User: My target is the bacterial flagellar protein FlbD: MIKITRFNGEEFVVNCDMIETMEETPDTVITLTNGHKFLARENVDEIIEKVVRFKKKVYSPAIDIEKEV
My starting design is this antibody Fv: VH: QVQLVQSGAEVKKPGSSVKVSCKASGYTFTDDLINWVRQAPGQGLEWMGRIYPGDGYADYNGKFKGRVTITADKSTSTAYMELSSLRSEDTAVYYCARLQYTTTDGEYWGQGTLVTVSS VL: DIVMTQTPLSLPVTPGEPASISCRSSKSLVNKFGKTFLYWYLQKPGQSPQLLIYQVSNRASGVPDRFSGSGSGTDFTLKISRVEAEDVGVYYCAQARTRSVTFGGGTKVEIK

Modelled complex:
Amino acid sequence: MIKITRFNGEEFVVNCDMIETMEETPDTVITLTNGHKFLARENVDEIIEKVVRFKKKVYSPAIDIEKEV
Amino acid sequence: QVQLVQSGAEVKKPGSSVKVSCKASGYTFTDDLINWVRQAPGQGLEWMGRIYPGDGYADYNGKFKGRVTITADKSTSTAYMELSSLRSEDTAVYYCARLQYTTTDGEYWGQGTLVTVSS
Amino acid sequence: DIVMTQTPLSLPVTPGEPASISCRSSKSLVNKFGKTFLYWYLQKPGQSPQLLIYQVSNRASGVPDRFSGSGSGTDFTLKISRVEAEDVGVYYCAQARTRSVTFGGGTKVEIK
Repeated sequence: MIKITRFNGEEFVVNCDMIETMEETPDTVITLTNGHKFLARENVDEIIEKVVRFKKKVYSPAIDIEKEV
Repeated sequence: QVQLVQSGAEVKKPGSSVKVSCKASGYTFTDDLINWVRQAPGQGLEWMGRIYPGDGYADYNGKFKGRVTITADKSTSTAYMELSSLRSEDTAVYYCARLQYTTTDGEYWGQGTLVTVSS
Repeated sequence: DIVMTQTPLSLPVTPGEPASISCRSSKSLVNKFGKTFLYWYLQKPGQSPQLLIYQVSNRASGVPDRFSGSGSGTDFTLKISRVEAEDVGVYYCAQARTRSVTFGGGTKVEIK
């Protein structure tokens, strides 16, 4: 799940696993797997970074903190 | 089928305003941009602005200096272009269009609306 | 603003012969993915404009293969291999590389 910004500045949450394609035309067009499209303020690279950051949070192994105590 | 149907021709006096409608059908109105383009008699095409009906945000050609207001009504799938402080040089055919830059399902133009500004 | 310069302004042609229209942009129309946002339109007498060619060289649906587009960066050409009577009208190039659209001045193609 990632936050995406509309042209008017409003944020909404998108299931990133539903993103099929992204393209700059020059506006960023996001096409979902159900065929619906929407436009976003972020460029494609920014959205990829958000997806990477989200997936790292979900799949990162627990950090062993015993060394700090 | 995608269709863009515009309101009828109008005759206006200088200094007044005109509001042209563009009713969209055959696609999800909030998914794509609606552009407005005008053409004065015997002249080329001039882009006026566009709206994203998904959130109501509009971009404008600065030539018009805030005389143009573009809006969208999601409940009726209708876009509007309002031009204020009309001048004789605003006499033109006004088109709405879905300009699909990376098209997989095509590009569509309204039939045009003649606006005549005369004293 | 990106300026689109189109030549010639008028192009009288004999049916069956080729025609060529040039369009030049003041800035590159290529995005970072290598796509080029150059479009060609035909406006037949009394009609709305219609898309002929998108992204330099791709024919829109229903456009005959006698129409072809080429070019790169800032310099673009529309060719009609054999002009037919139904091809008369005004041809426009346009850029959509930015959030605003700019049209060329138009080329009137007519039968001599």
How does it sit?

Advisor: All structures and outcomes here are computed predictions and may not reflect real binding. H: and L: mark the antibody's heavy and light chains, each numbered sequentially; target residues have no prefix.

In CDR-H2, H:Y52 lies against F7 and L39 and hydrogen-bonds to the L39 backbone, H:D55 and H:Y57 meet the F7–N8 loop, and H:R50 forms a salt bridge with D27. In CDR-H1, H:D31 touches K37 and H:L33 touches L39. CDR-L1 covers E23 to T25 and reaches the helical residues V44 and D45.

User: Gain, loss or no change from H:T28S with H:Y101S?

Advisor: No change is predicted. In CDR-H1, H:S28 drops the threonine's faint contact with target H36. In CDR-H3, H:S101 grazes T25 as the tyrosine does, so neither original side chain seems to contribute much in this design.

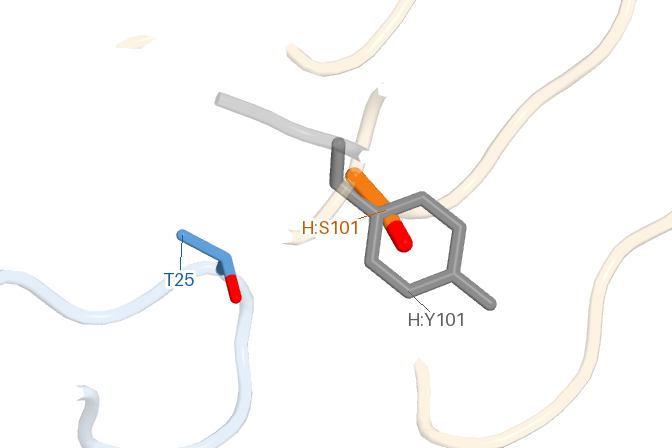
H:Y101S beside T25, with the old side chain gray, the new one orange and the target's residues blue. Only one of the repeated predictions is pictured each time, with dashes for its possible hydrogen bonds; the text follows the consensus of the predictions, so the two can differ.

User: What is the expected binding outcome of H:Y101V?

Advisor: Probably unchanged binding. Valine gives up the ring's glancing contact with T25, which is apparently too slight to matter.

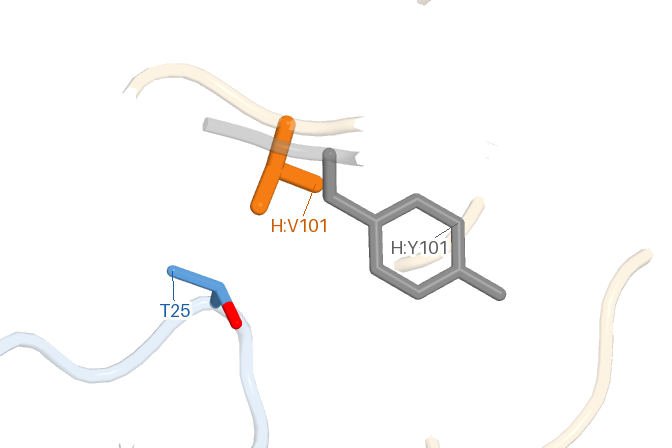
H:Y101V, shown with target T25.

User: I'm deciding whether to order the L:F37P, L:R99K mutant. Should it bind better or worse than the incumbent, the best design so far?

Advisor: Far worse; predicted binding drops sharply. Originally L:F37 in CDR-L1 rests on T25, and L:R99 in CDR-L3 skims P26 and D27. The mutant cannot be placed reliably, so its contacts are unknown. Lysine keeps the charge, whereas proline may distort the backbone, but their effects are not separated.

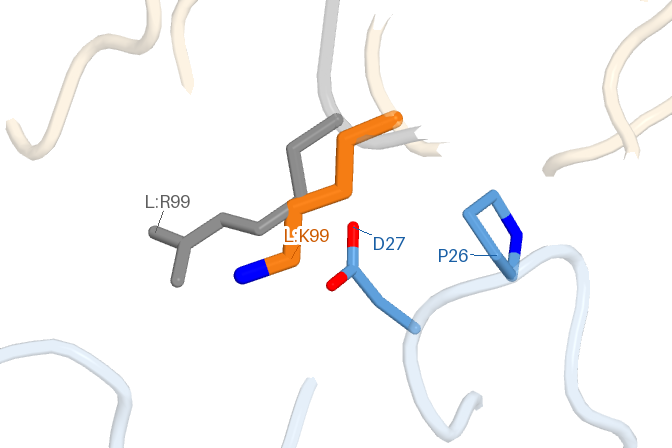
L:R99K, shown with target P26 and D27.

User: Does the H:Y101F mutant hold on to the target more tightly?

Advisor: Seemingly not; its modelled grip stays similar. Phenylalanine keeps the light touch on T25 and also brushes P26, suggesting that the tyrosine hydroxyl is dispensable here.

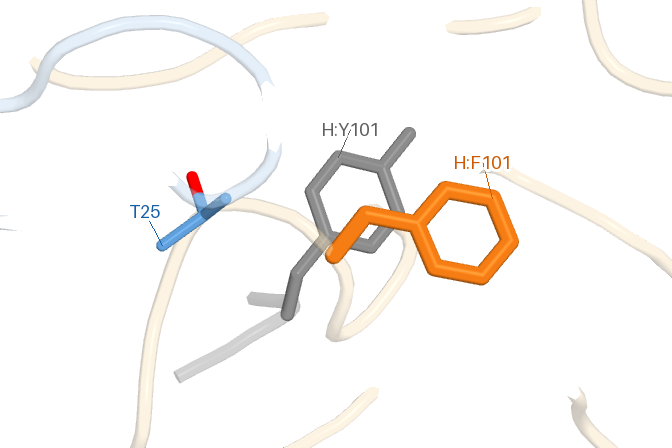
H:Y101F, shown with target T25.

User: Gain, loss or no change from H:Y52E with H:G54S?

Advisor: A large predicted loss, with no dependable binding arrangement. Glutamate puts a charge in place of the ring that covers hydrophobic F7 and L39, plausibly a poor match. Serine replaces a CDR-H2 glycine that grazes R6 and could restrict the loop, so either mutation may contribute.

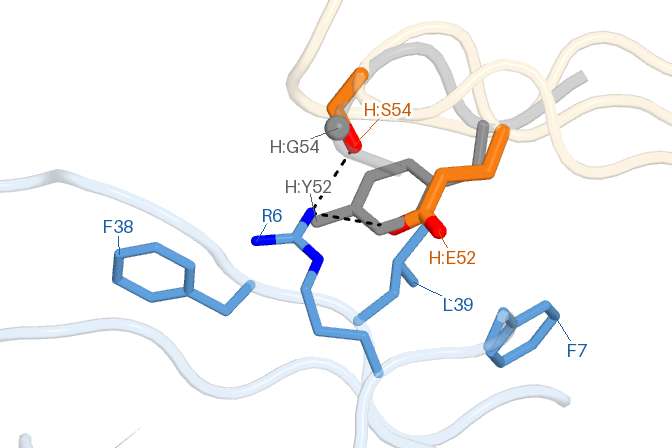
H:Y52E and H:G54S, shown with target R6, F7, F38 and L39.

User: What is the expected binding outcome of H:Y52L with H:Y57S?

Advisor: Probably much diminished binding, and the mutant's placement is uncertain. Leucine is hydrophobic but cannot make the tyrosine's hydrogen bond to the L39 backbone, while serine removes the ring lying against F7 and N8. Stripping both aromatics from around F7 may be what costs so much.

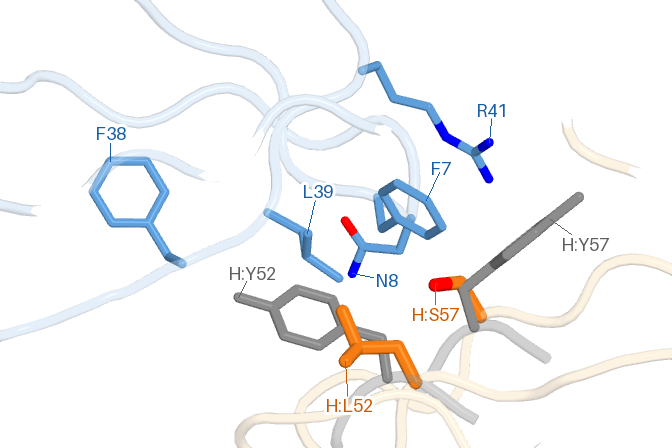
H:Y52L and H:Y57S, shown with target F7, N8, F38, L39 and R41.

User: Would H:Y52Q with H:D55H bind better or worse than the incumbent?

Advisor: Far worse, by prediction. Besides losing the H:Y52 ring, it replaces an aspartate that nestles against R6, F7 and N8 and hydrogen-bonds to the F7 and N8 backbone. Bulkier histidine may fit that loop poorly, though there is no trustworthy model of the complex to confirm it.

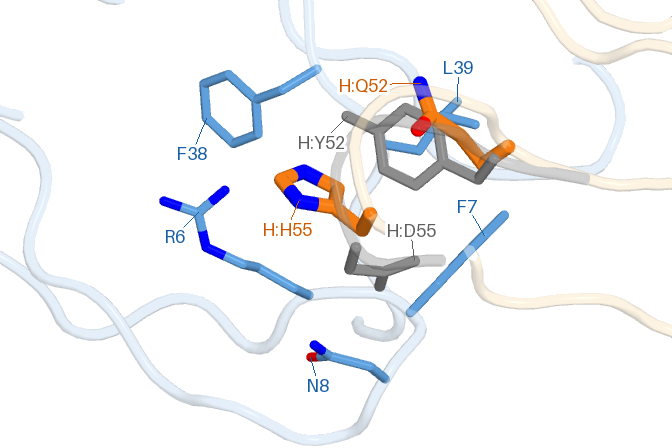
H:D55H and H:Y52Q, shown with target R6, F7, N8, F38 and L39.

User: Does the H:T102Q, L:F37S mutant hold on more tightly?

Advisor: Seemingly not; its computed grip is similar. H:T102 in CDR-H3 sits against E23 and T25, whereas glutamine only skims T25 and V29. L:S37 loses the ring's contact with T25. That ring thus looks dispensable, hinting that the earlier proline mutant suffers from more than its removal.

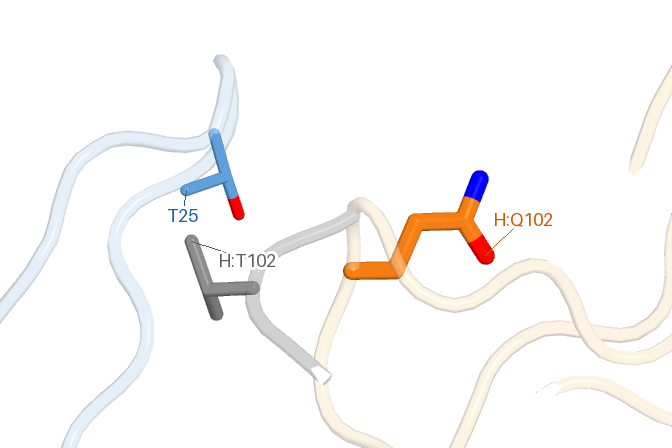
H:T102Q with target T25, the old binder overlaid on the new pose.

User: Gain, loss or no change from H:T102R?

Advisor: No change is expected. Arginine keeps the contact with E23, loses T25 and brings positive charge close to K37. Attraction to the acid and repulsion from the lysine may roughly cancel.

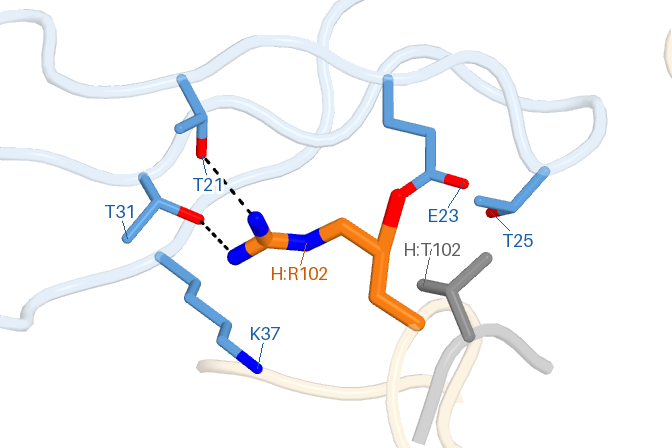
H:T102R, shown with target T21, E23, T25, T31 and K37.

User: What is the expected binding outcome of H:D31E with L:T98W?

Advisor: Probably unchanged binding, so the starting design remains the incumbent. Where aspartate meets only K37, H:E31 also reaches target H36 and hydrogen-bonds to the K37 backbone. In CDR-L3, tryptophan loses the threonine's slight touch on P26, and neighbouring L:R99 comes near the like-charged R41.

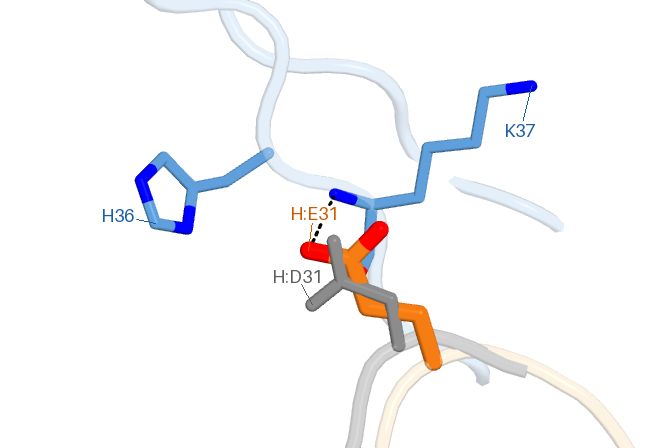
H:D31E, shown with target H36 and K37.

User: If I order H:D31E alone, should it bind better or worse?

Advisor: Better; predicted binding improves, and this becomes the incumbent. Glutamate lies against target H36 and K37, hydrogen-bonding to the histidine as well as the K37 backbone. Its extra methylene seems to supply the reach that aspartate lacks. L:R99 approaches R41 here too, so that repulsion does not explain why adding L:T98W masks the gain.

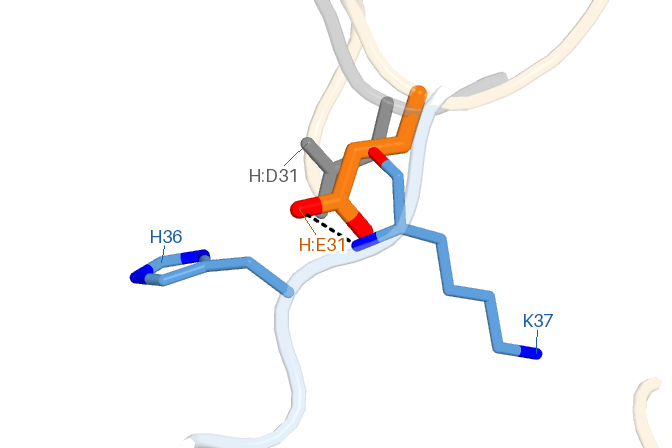
H:D31E on its own, shown with target H36 and K37.

User: Does adding H:D105E and L:R99Y tighten the hold?

Advisor: Seemingly not; the predicted grip stays similar. In the incumbent, H:D105 in CDR-H3 forms a salt bridge with K37, which glutamate loses. L:R99 touches F7 and pairs with D27, while tyrosine merely brushes P26. Compensation may come from H:D32 taking over the K37 bridge and from removing the charge near R41.

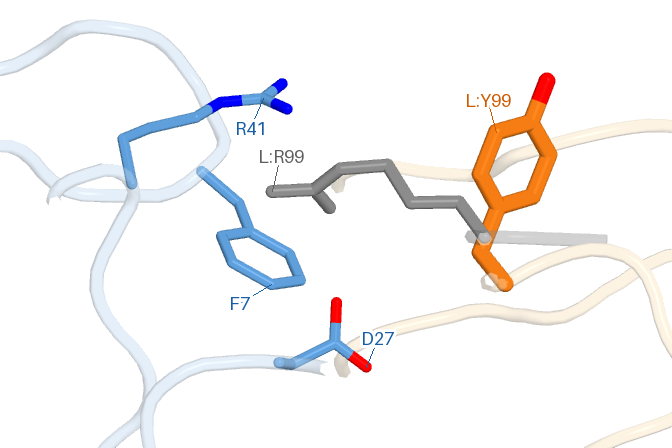
L:R99Y, shown with target F7, D27 and R41.

User: Gain, loss or no change from H:G54Y with H:T103E?

Advisor: A predicted gain, and both mutations join the incumbent. The glycine has no steady contact at this stage, but H:Y54 lies along R6 and hydrogen-bonds to it. Meanwhile H:D55 gives up R6 and a hydrogen bond from its own backbone to N8, and L:R99 leaves F7. Neither H:T103 nor H:E103 engages the target, so tyrosine, a good partner for arginine's flat end, is the likelier cause, though it is not tested alone.

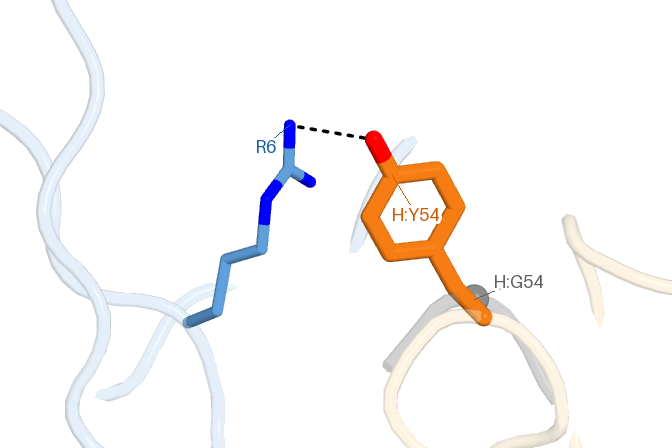
H:G54Y, shown with target R6.

User: What is the expected binding outcome of L:R97L?

Advisor: Probably diminished binding, so the arginine stays. Both side chains only graze P26 from CDR-L3, and the contacts do not explain the drop.

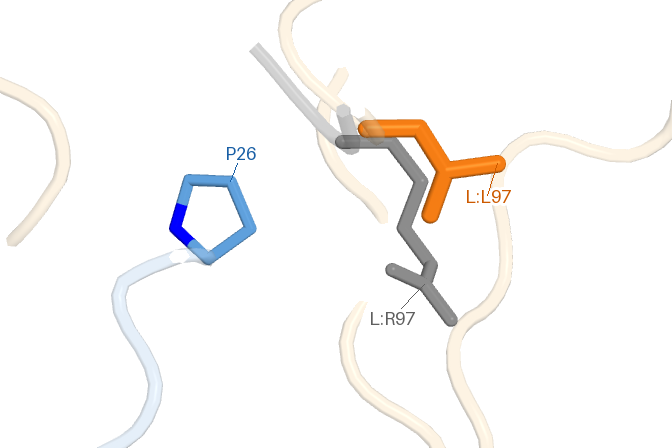
L:R97L, shown with target P26.

User: I'm considering H:R50F. Better or worse than the incumbent?

Advisor: Far worse; computed binding falls steeply. The salt bridge to D27 disappears, and phenylalanine finds no lasting contact in exchange. As a single mutation, this is good evidence that the arginine matters, most likely by pairing with that acidic loop residue.

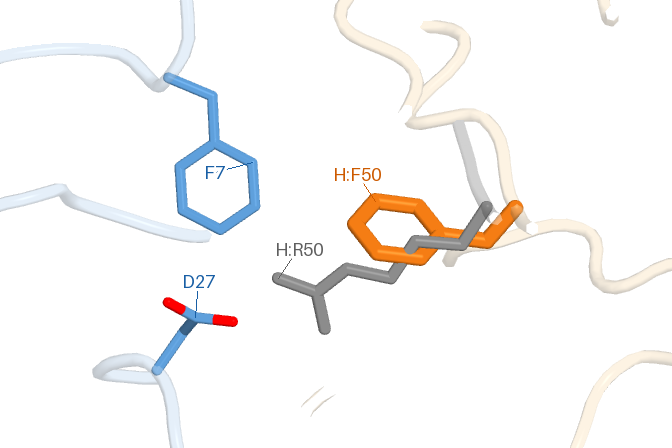
H:R50F, shown with target F7 and D27.

User: Does the H:Y52I, L:K32Q mutant hold on more tightly?

Advisor: Seemingly not; its predicted grip loosens greatly, leaving no reliable placement. Isoleucine lacks the ring and hydroxyl that tyrosine offers F7 and L39. Neutral glutamine cannot reproduce the salt bridges from L:K32 in CDR-L1 to E24 and D45. Either loss could be responsible.

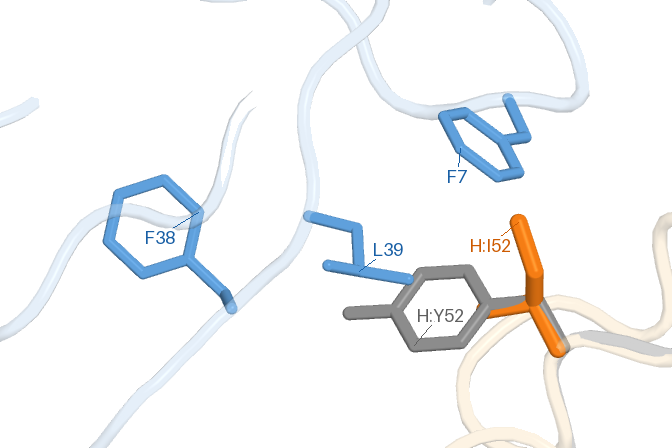
H:Y52I with target F7, F38 and L39, the mutant overlaid on the earlier design's pose.

User: Gain, loss or no change from H:D32Y with L:A96L?

Advisor: A gain is predicted, and both are carried forward. In CDR-H1, H:D32 has no stable target contact, whereas tyrosine rests against K37. The H:E31 hydrogen bond to the K37 backbone also reappears. In CDR-L3, leucine skims P26 just as alanine does. A ring along the lysine's hydrocarbon stem is a plausible explanation, but leucine may contribute too.

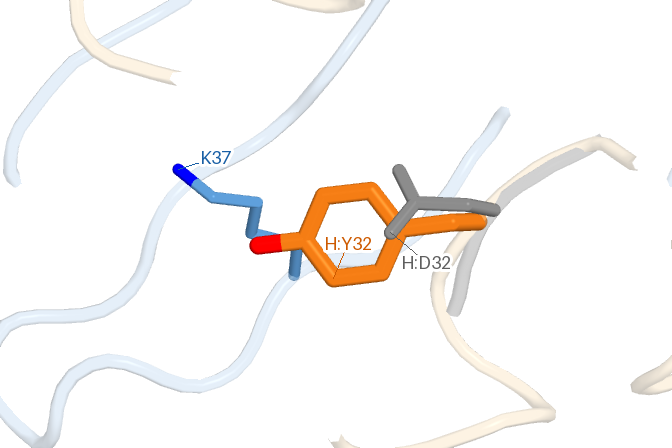
H:D32Y, shown with target K37.

User: What is the expected binding outcome of H:G106R?

Advisor: Probably unchanged binding, so the incumbent stands. Neither residue engages the target from this CDR-H3 position. Elsewhere, H:Y101 settles against T25 and H:T104 hydrogen-bonds to K37, while H:E31 loses its hold on K37, perhaps an even trade.

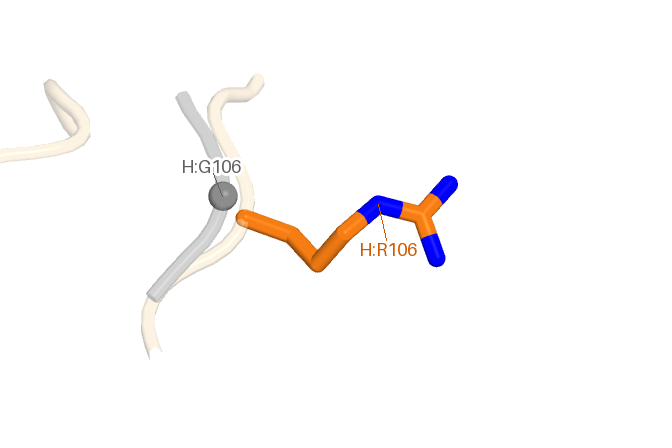
H:G106R, with no target residue near enough to draw.

User: Which design is best overall?

Advisor: The one carrying H:D31E, H:D32Y, H:G54Y, H:T103E and L:A96L: VH: QVQLVQSGAEVKKPGSSVKVSCKASGYTFTEYLINWVRQAPGQGLEWMGRIYPYDGYADYNGKFKGRVTITADKSTSTAYMELSSLRSEDTAVYYCARLQYTETDGEYWGQGTLVTVSS VL: DIVMTQTPLSLPVTPGEPASISCRSSKSLVNKFGKTFLYWYLQKPGQSPQLLIYQVSNRASGVPDRFSGSGSGTDFTLKISRVEAEDVGVYYCAQLRTRSVTFGGGTKVEIK

It is predicted to bind far better than the start, with moderate confidence in the modelled interface.

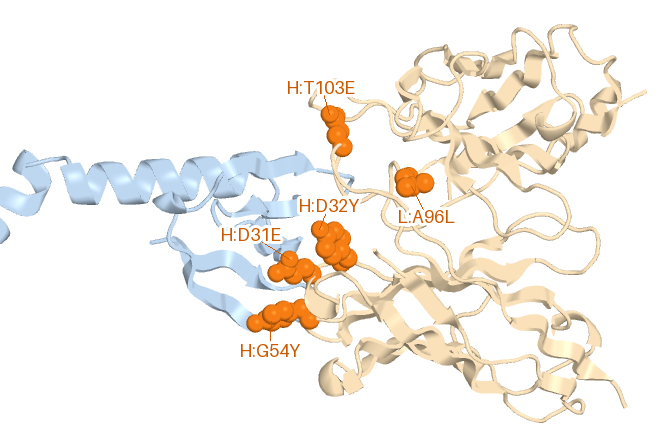
The final complex, with the target pale blue, the binder pale orange and side chains that differ from the start as orange spheres.

User: What does this target want from a binder?

Advisor: The predictions favor an aromatic, hydrogen-bonding CDR-H2: H:Y52 over F7 and L39, H:Y54 along R6, and H:Y57 with the short, acidic H:D55 at F7 and N8. They also favor complementary charge, most clearly H:R50 opposite D27 and less certainly L:K32 opposite E24 and D45. At target H36 and K37, they prefer the longer acid H:E31, probably helped by the H:Y32 ring.

H:Y101 and H:T102 tolerate substitution in the starting design, although H:Y101 ends up against V29, K37 and L39 and may then be less free. The predictions argue against hydrophobic replacements for H:R50 or L:R97, and possibly against proline at L:F37. They also favor keeping H:Y52, since every mutant lacking it fares far worse, albeit always alongside a second mutation.